A binder for this XRE family transcriptional regulator from Sediminispirochaeta faces a chemically mixed surface. Across its helices and loops, arginines, lysines and glutamates lie among tyrosine rings and a proline. The problem is to cover the nonpolar surfaces without stranding charged or polar groups away from water.

Target sequence: MTETQQIFIKNLRRIRNTTGQSQSSVAEKCGLSTNYIAGLESGRRFPSPATIDKLCVALEIRPYELFYDPMKDFQPIDAGNAQYVVKQYIKRRLEELIKELD

Starting nanobody: EVQLQASGGGLVQAGGSLRLSCAASGSSVNILSMAWYRQSPGKERELVAKSFVGLAHYADSVKGRFTISNDAAKNTVDLQMNSLKPEDTAVYYCNAEYYDYDDSDDLGYAVWGQGTQVTVSS

All structures and binding outcomes here are computational predictions, computed rather than measured. Residues are numbered sequentially along each chain, without an antibody numbering scheme. Each step mutates the template, meaning the best design so far, and is compared with it.

## Step 1: CDR2 and CDR3

What does F52T + A110Q do to the starting nanobody?

Result: The modelled interface deteriorates sharply, and no reliable pose emerges. In the template, Phe52 rests against target Tyr64, Glu65 and Tyr68, and Ala110 against target Thr18. Threonine probably cannot cover the same surface as a ring, though the bulkier Gln110 may also contribute. The template stays.

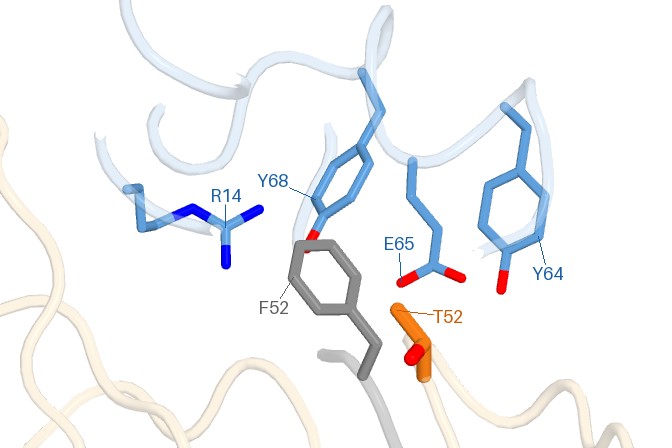
F52T near target Tyr64, Glu65 and Tyr68, with the old side chain gray, the new one orange and target residues blue. The close-ups each come from a single predicted structure, whose polar contacts are dashed; some don't hold up in repeat predictions, and the text doesn't count them.

## Step 2: Charge in CDR3

How does E97L + Y99R fare?

Result: Predicted affinity decreases. Binder Glu97 forms a salt bridge with target Arg14 and a hydrogen bond with Thr18, whereas leucine keeps only the packing on Thr18. Arg99 reaches target Pro70 but brings positive charge close to Arg14. Replacing attraction with repulsion plausibly outweighs a new backbone hydrogen bond between binder Asp106 and that arginine. Both mutations are dropped.

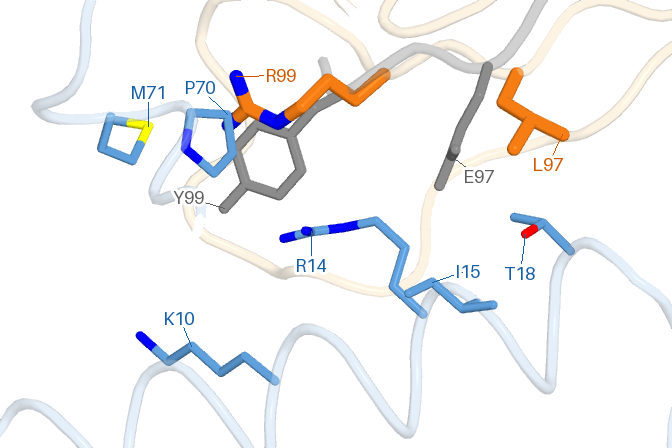
E97L + Y99R beside target Arg14, Thr18 and Pro70.

## Step 3: Neighbors in CDR1

What follows from N30V + I31N?

Result: The pair is strongly disfavored by the calculation, which finds no trustworthy pose, and is discarded. Binder Asn30 hydrogen-bonds to target Gln75 and lies against Tyr84, while Ile31 has no consistent contact. Valine cannot make that side-chain bond, but a disturbed loop shape is also a possible cause.

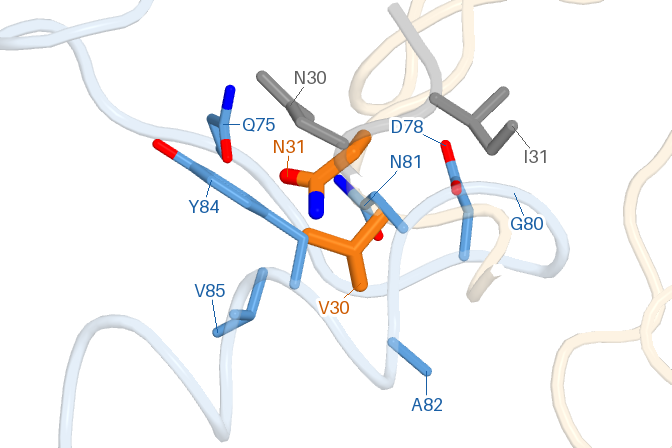
N30V + I31N laid onto the template's pose, near target Gln75, Asn81 and Tyr84.

## Step 4: Late CDR3

Does G108S + Y109F make a difference?

Result: Predicted affinity is about the same, so the template stands. The binder's backbone hydrogen bond from Gly108 to target Asn17 gives way to Ser108 packing on Arg14, and Phe109 loses the tyrosine's faint contact with target Thr18. The pose moves, bringing binder Leu32 onto target Tyr68 and binder Glu44 into a salt bridge with target Lys29. Gains and losses apparently cancel.

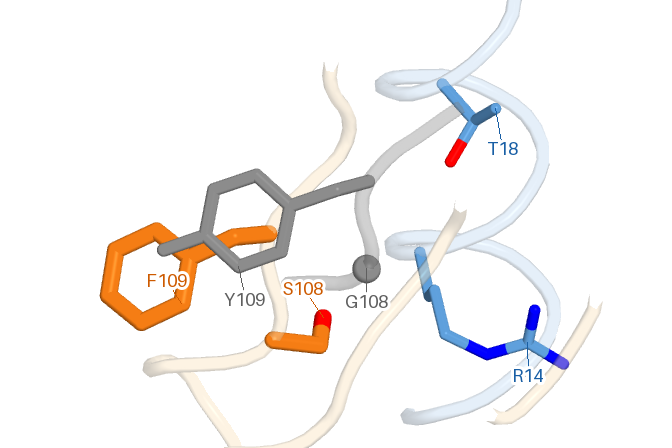
G108S + Y109F with target Arg14 and Thr18.

## Step 5: Moving a tyrosine

What happens with D102Y + Y109I, both in CDR3?

Result: The modelled interface holds level, and neither mutation is kept. In a shifted pose, Tyr102 finds no lasting partner to replace the salt bridge from Asp102 to target Lys91. Ile109 grazes target Thr18 as tyrosine does. The bridge seems dispensable, perhaps because water competes well for such charges.

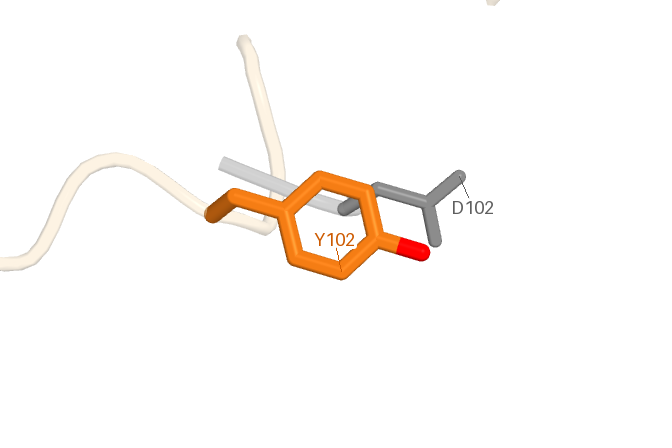
D102Y, with the old binder laid onto the new pose and no target residue near enough to draw.

## Step 6: Larger side chains

How does the calculation treat V53Q + G108L, in CDR2 and CDR3?

Result: It disfavors them heavily and yields no dependable pose. Binder Val53 normally packs against target Tyr68, and the Gly108 backbone bonds to target Asn17. Glutamine may put a polar group where a compact nonpolar one fits, or leucine may crowd a position that tolerates serine. The template is retained.

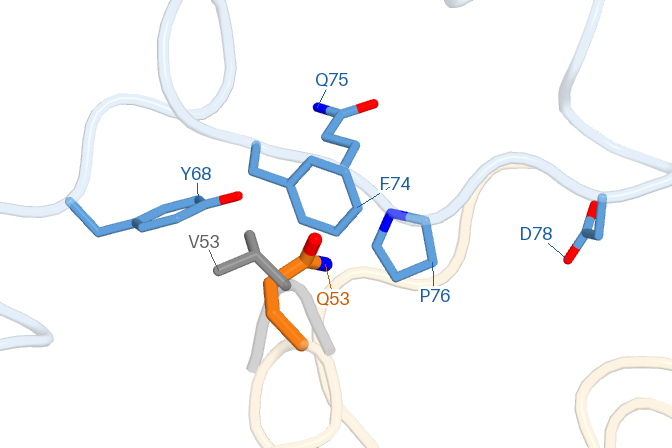
V53Q near target Tyr68, Phe74 and Gln75.

## Step 7: Similar chemistry in CDR2

What is the effect of the conservative pair K50R + L55M?

Result: Predicted affinity decreases, and the pair is set aside. Arg50 preserves the salt bridge to target Glu65, and Met55 still lies on target Tyr64. However, the hydrogen bond from Lys50 to the backbone of target Glu60 disappears, as does the one from the backbone of the binder's framework Leu47 to Glu60. Arginine's broader tip may fit poorly despite its matching charge.

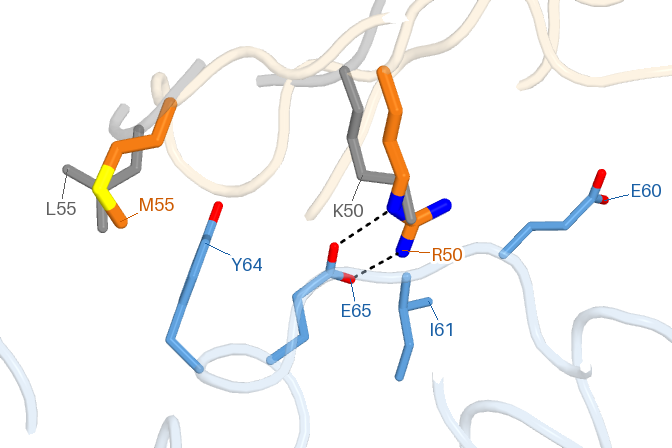
K50R + L55M with target Glu60, Tyr64 and Glu65.

## Step 8: The tyrosines at 99 and 109

How does Y99F + Y109K in CDR3 compare?

Result: The modelled interface improves, and this variant becomes the template. Tyr99 only brushes target Lys10, but Phe99 settles against target Pro70 and Phe74 as the pose adjusts. Binder Leu32 also gains Pro70. Lys109 remains marginal at target Thr18. Removing the hydroxyl plausibly lets ring 99 enter nonpolar surroundings, although that mutation is not isolated.

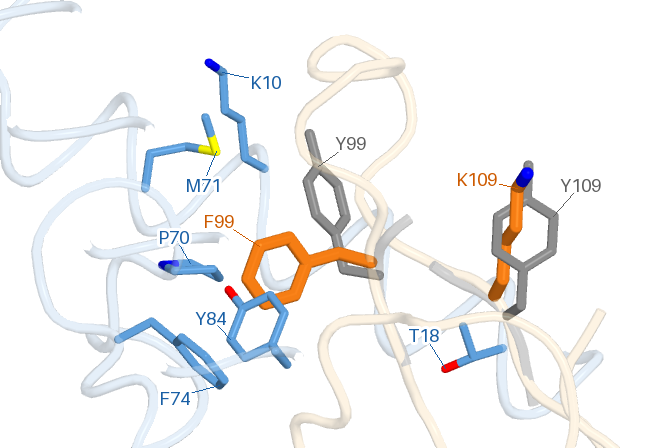
Y99F + Y109K with target Thr18, Pro70 and Phe74.

## Step 9: A ring and a cation

What comes of L55F + Y101R, in CDR2 and CDR3?

Result: The calculation disfavors the pair, which is dropped. Leu55 packs on target Tyr64 and Tyr101 on target Met71, but Phe55 only skims Tyr64, and Arg101 only skims Pro70, Met71 and Phe74. Looser packing seems to outweigh hydrogen bonds regained by binder Lys50 and Gly108, to target Glu60 and Asn17 respectively.

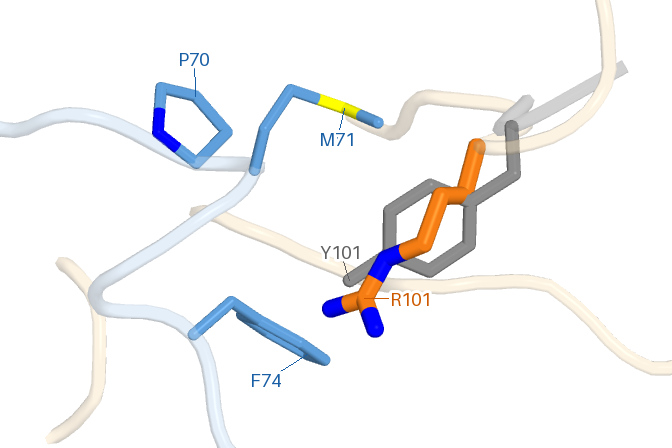
Y101R near target Pro70, Met71 and Phe74, with the old binder laid onto the new pose.

## Step 10: Polar replacements

Where does V29S + Y101D, in CDR1 and CDR3, lead?

Result: Predicted affinity increases, and both mutations enter the template. In a shifted pose, position 101 leaves target Met71, and its new carboxylate forms a salt bridge with target Lys87. Ser29, like valine, makes only glancing contact, but binder Ser28 now packs on target Gln83 and binder Asn30 hydrogen-bonds to target Gln75 and Asn81. Together these gains probably repay the loss of packing by binder Leu32 on target Pro70 and binder Phe99 on target Phe74.

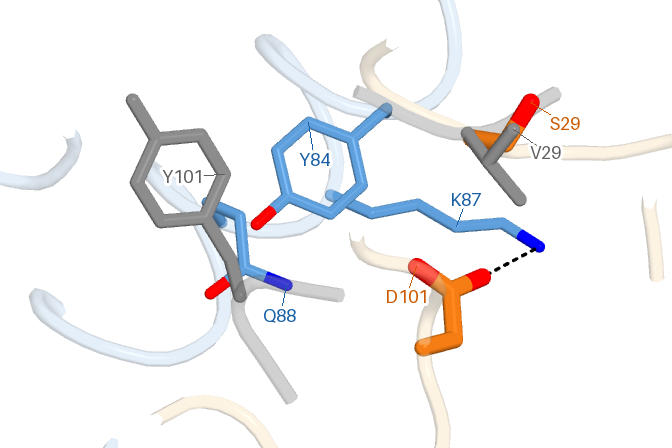
V29S + Y101D with target Tyr84, Lys87 and Gln88, the old binder laid onto the new pose.

## Step 11: An isomer and a hydroxyl

What does L32I + F52S, in CDR1 and CDR2, bring?

Result: Predicted affinity decreases steeply, so the template stays. Ile32 keeps target Arg14 but loses Tyr68. Ser52 hydrogen-bonds to target Tyr68, giving up the ring's packing across Tyr64, Glu65 and Tyr68. Binder Ser28 and Asn30 also lose their newly gained contacts. As in step 1, a small polar residue appears a poor substitute for Phe52, though both steps include another mutation.

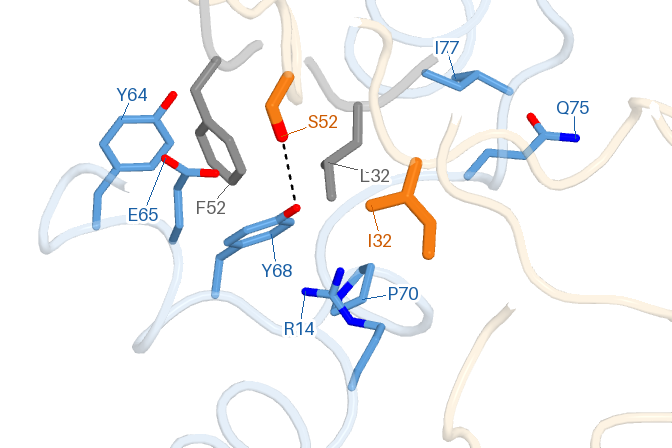
L32I + F52S with target Arg14, Tyr64, Glu65 and Tyr68.

## Step 12: Positions 27 and 99

How is S27R + F99I, in CDR1 and CDR3, judged?

Result: The modelled interface deteriorates, and neither is adopted. Position 27 has no persistent contact either way. Binder Phe99 by now spans target Arg14, Pro70 and Tyr84, and isoleucine falls short of Tyr84. The binder's CDR1 also loosens from target Tyr68, Asn81 and Gln83. Being hydrophobic may not be enough at 99 without a ring's reach.

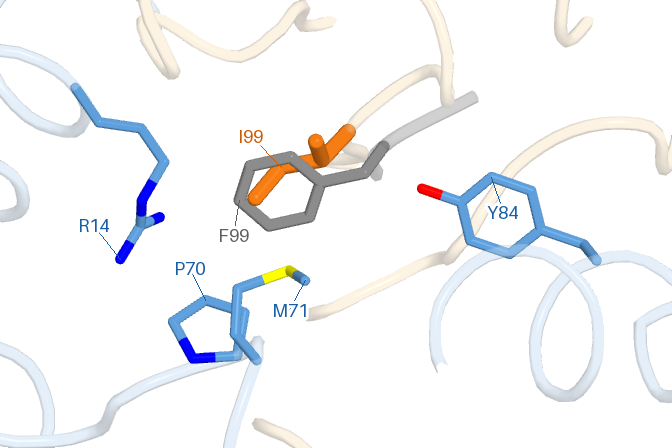
F99I with target Arg14, Pro70 and Tyr84.

## Step 13: Methionine in CDR1

What changes with N30M + K109H?

Result: Predicted affinity barely moves, leaving the template in place. Met30 exchanges asparagine's hydrogen bonds for packing on target Pro70, Asn81 and Tyr84. The backbone of binder Ile31 bonds to Asn81, while binder Ser28 leaves target Gln83. His109, like lysine, hardly reaches target Thr18. Packing can apparently stand in for polar bonds at 30.

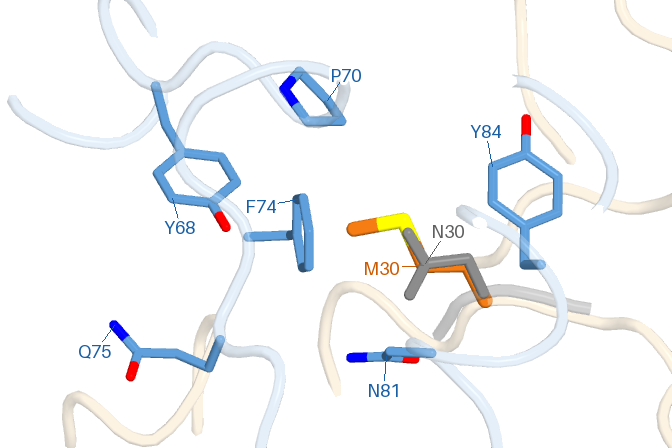
N30M among target Pro70, Gln75, Asn81 and Tyr84.

## Step 14: Aliphatic residues in CDR1

And what of N30L + I31V?

Result: The calculation has no clear preference, and the template is kept. Leu30 gives up the hydrogen bonds but packs on target Asn81 and Tyr84, while the Val31 backbone bonds to Asn81. This suggests that losing asparagine's amide does not by itself explain step 3, although the template has since changed.

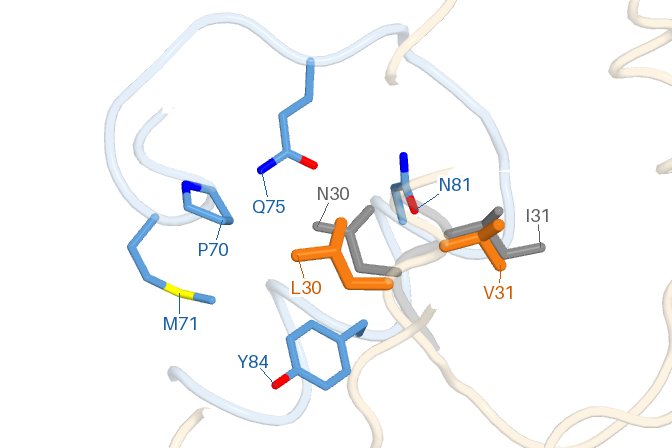
N30L + I31V near target Gln75, Asn81 and Tyr84.

## Step 15: Adjacent charges

How does CDR3 respond to G108E + K109R?

Result: The modelled interface deteriorates, and the pair is rejected. Glu108 gains a salt bridge to target Lys10 and packs on Arg14, but glycine's backbone bond to target Asn17 is lost. Arg109 finds no stable partner. As the pose shifts, binder Ser28 and Asn30 lose contacts with target Gln75, Asn81 and Gln83. The bridge and some extra packing by binder Lys50 and Phe99 seem insufficient compensation.

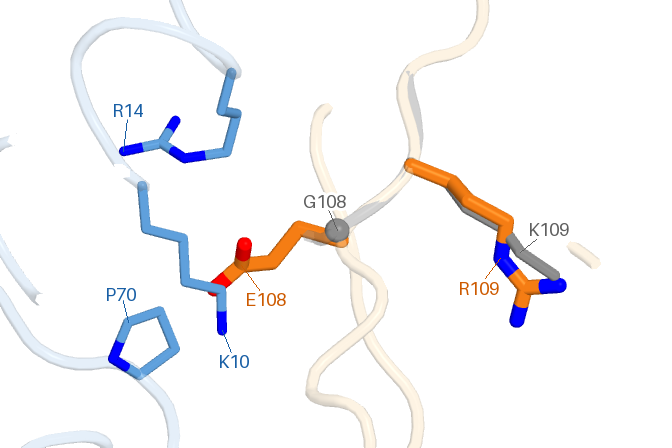
G108E + K109R near target Lys10 and Arg14, with the old binder laid onto the new pose.

## Step 16: Positions 29 and 100

Does S29H + D100G, in CDR1 and CDR3, matter?

Result: Predicted affinity is essentially unchanged, and so is the template. Binder position 29 still only brushes target Gly80 and Asn81, and position 100 target Tyr84, so both look peripheral. Binder Ser28 loses target Gln83 and binder Asn30 its bond to Asn81, at little apparent cost.

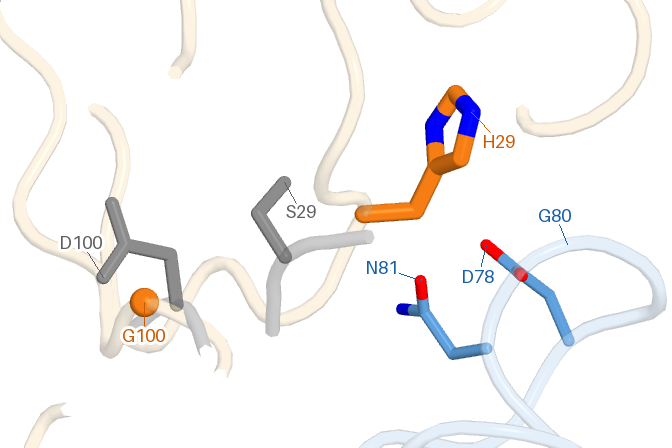
S29H + D100G near target Asp78, Gly80 and Asn81, with the old binder laid onto the new pose.

## Step 17: Smaller side chains

What does H57S + D106G do in CDR2 and CDR3?

Result: The calculation favors this variant, which becomes the template. Ser57 lies against target Arg62 just as histidine does. Asp106 by now only grazes target Lys10 and Arg14, and Gly106 still grazes Arg14. The contacts do not explain the gain.

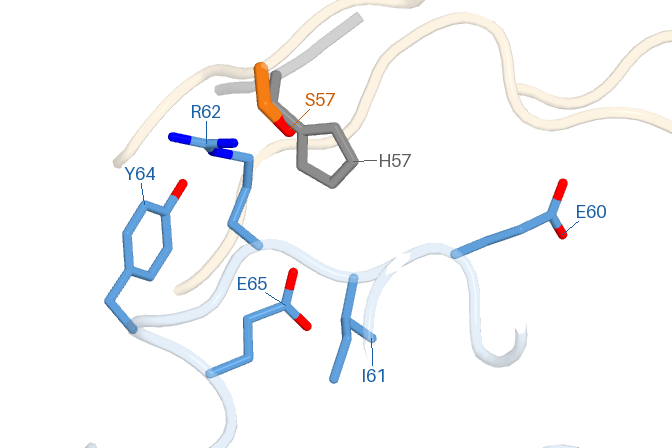
H57S near target Glu60, Arg62 and Tyr64.

## Step 18: Positions 55 and 101

How does L55F + D101N perform?

Result: Predicted affinity decreases, and the template stands. In CDR2, Phe55 packs on target Tyr64 as leucine does. In CDR3, Asn101 loses the aspartate's salt bridge to target Lys87 and its backbone hydrogen bond to Lys91. Since the amide is similar in size, the missing charge is the likely cause, though L55F also appears in step 9 and cannot be cleared.

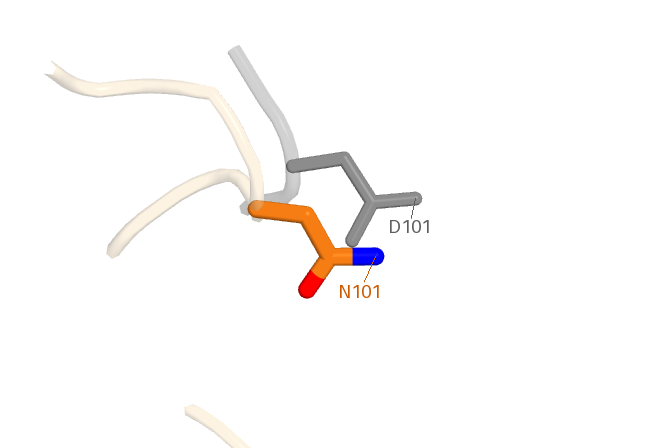
D101N, with the old binder laid onto the new pose and no target residue within drawing range.

## Step 19: Positions 99 and 107

What is the outcome of F99Y + L107G in CDR3?

Result: The modelled interface deteriorates greatly, and both are discarded. Tyr99 hydrogen-bonds to target Lys10 and packs on Lys10, Pro70 and Met71, leaving Arg14 and Tyr84. Gly107 loses leucine's packing on target Arg13 and Asn17 and its backbone bond to Asn17. The pose shifts, costing contacts from binder Leu32, Leu47 and Gly108 too. The hydroxyl may redirect the ring while glycine frees the loop, but their shares cannot be separated.

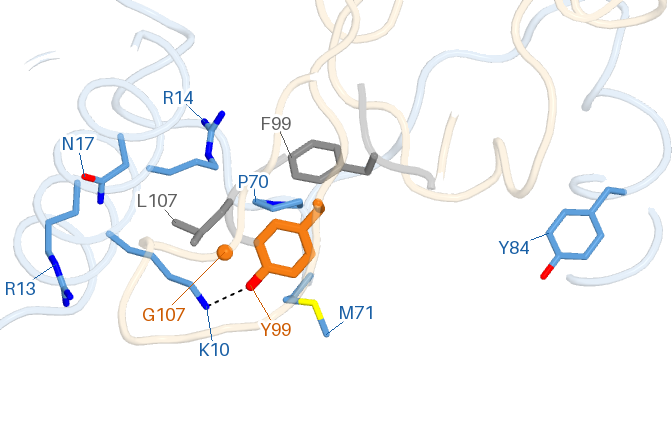
F99Y + L107G with target Lys10, Arg13, Asn17 and Pro70.

## The best design

The step 17 template is best overall, carrying V29S + H57S + Y99F + Y101D + D106G + Y109K. Its interface is modelled with confidence and is strongly favored over the starting one.

Final sequence: EVQLQASGGGLVQAGGSLRLSCAASGSSSNILSMAWYRQSPGKERELVAKSFVGLASYADSVKGRFTISNDAAKNTVDLQMNSLKPEDTAVYYCNAEYFDDDDSDGLGKAVWGQGTQVTVSS

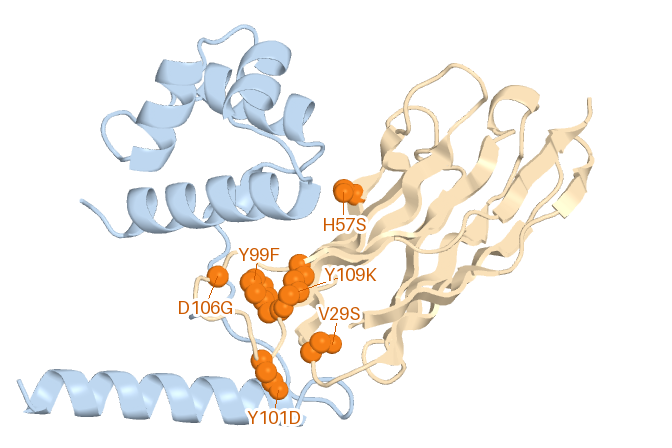
The whole final complex, with the target pale blue, the binder pale orange and side chains that differ from the start as orange spheres.

## What this target wants

Because the mutations come in pairs, preferences at single positions are inferences. The predictions favor phenylalanine at binder 52, across target Tyr64, Glu65 and Tyr68, and at binder 99, across target Arg14, Pro70 and Tyr84. Aliphatic side chains fill in around them: binder Leu32 and Val53 on target Tyr68, Leu55 on target Tyr64, and Leu107 on target Arg13 and Asn17.

They also favor well-placed opposite charges: binder Glu97 with target Arg14, binder Asp101 with target Lys87, and binder Lys50 with target Glu65 and the Glu60 backbone. Binder position 30 accepts asparagine, methionine or leucine against target Tyr84, while 29 and 109 appear permissive.

The calculations argue against small polar residues at 52, positive charge facing target Arg14, a neutral amide or arginine at 101, glycine at 107 and large side chains at 108. A new salt bridge or hydrogen bond is not expected to help if it displaces the rest of the interface.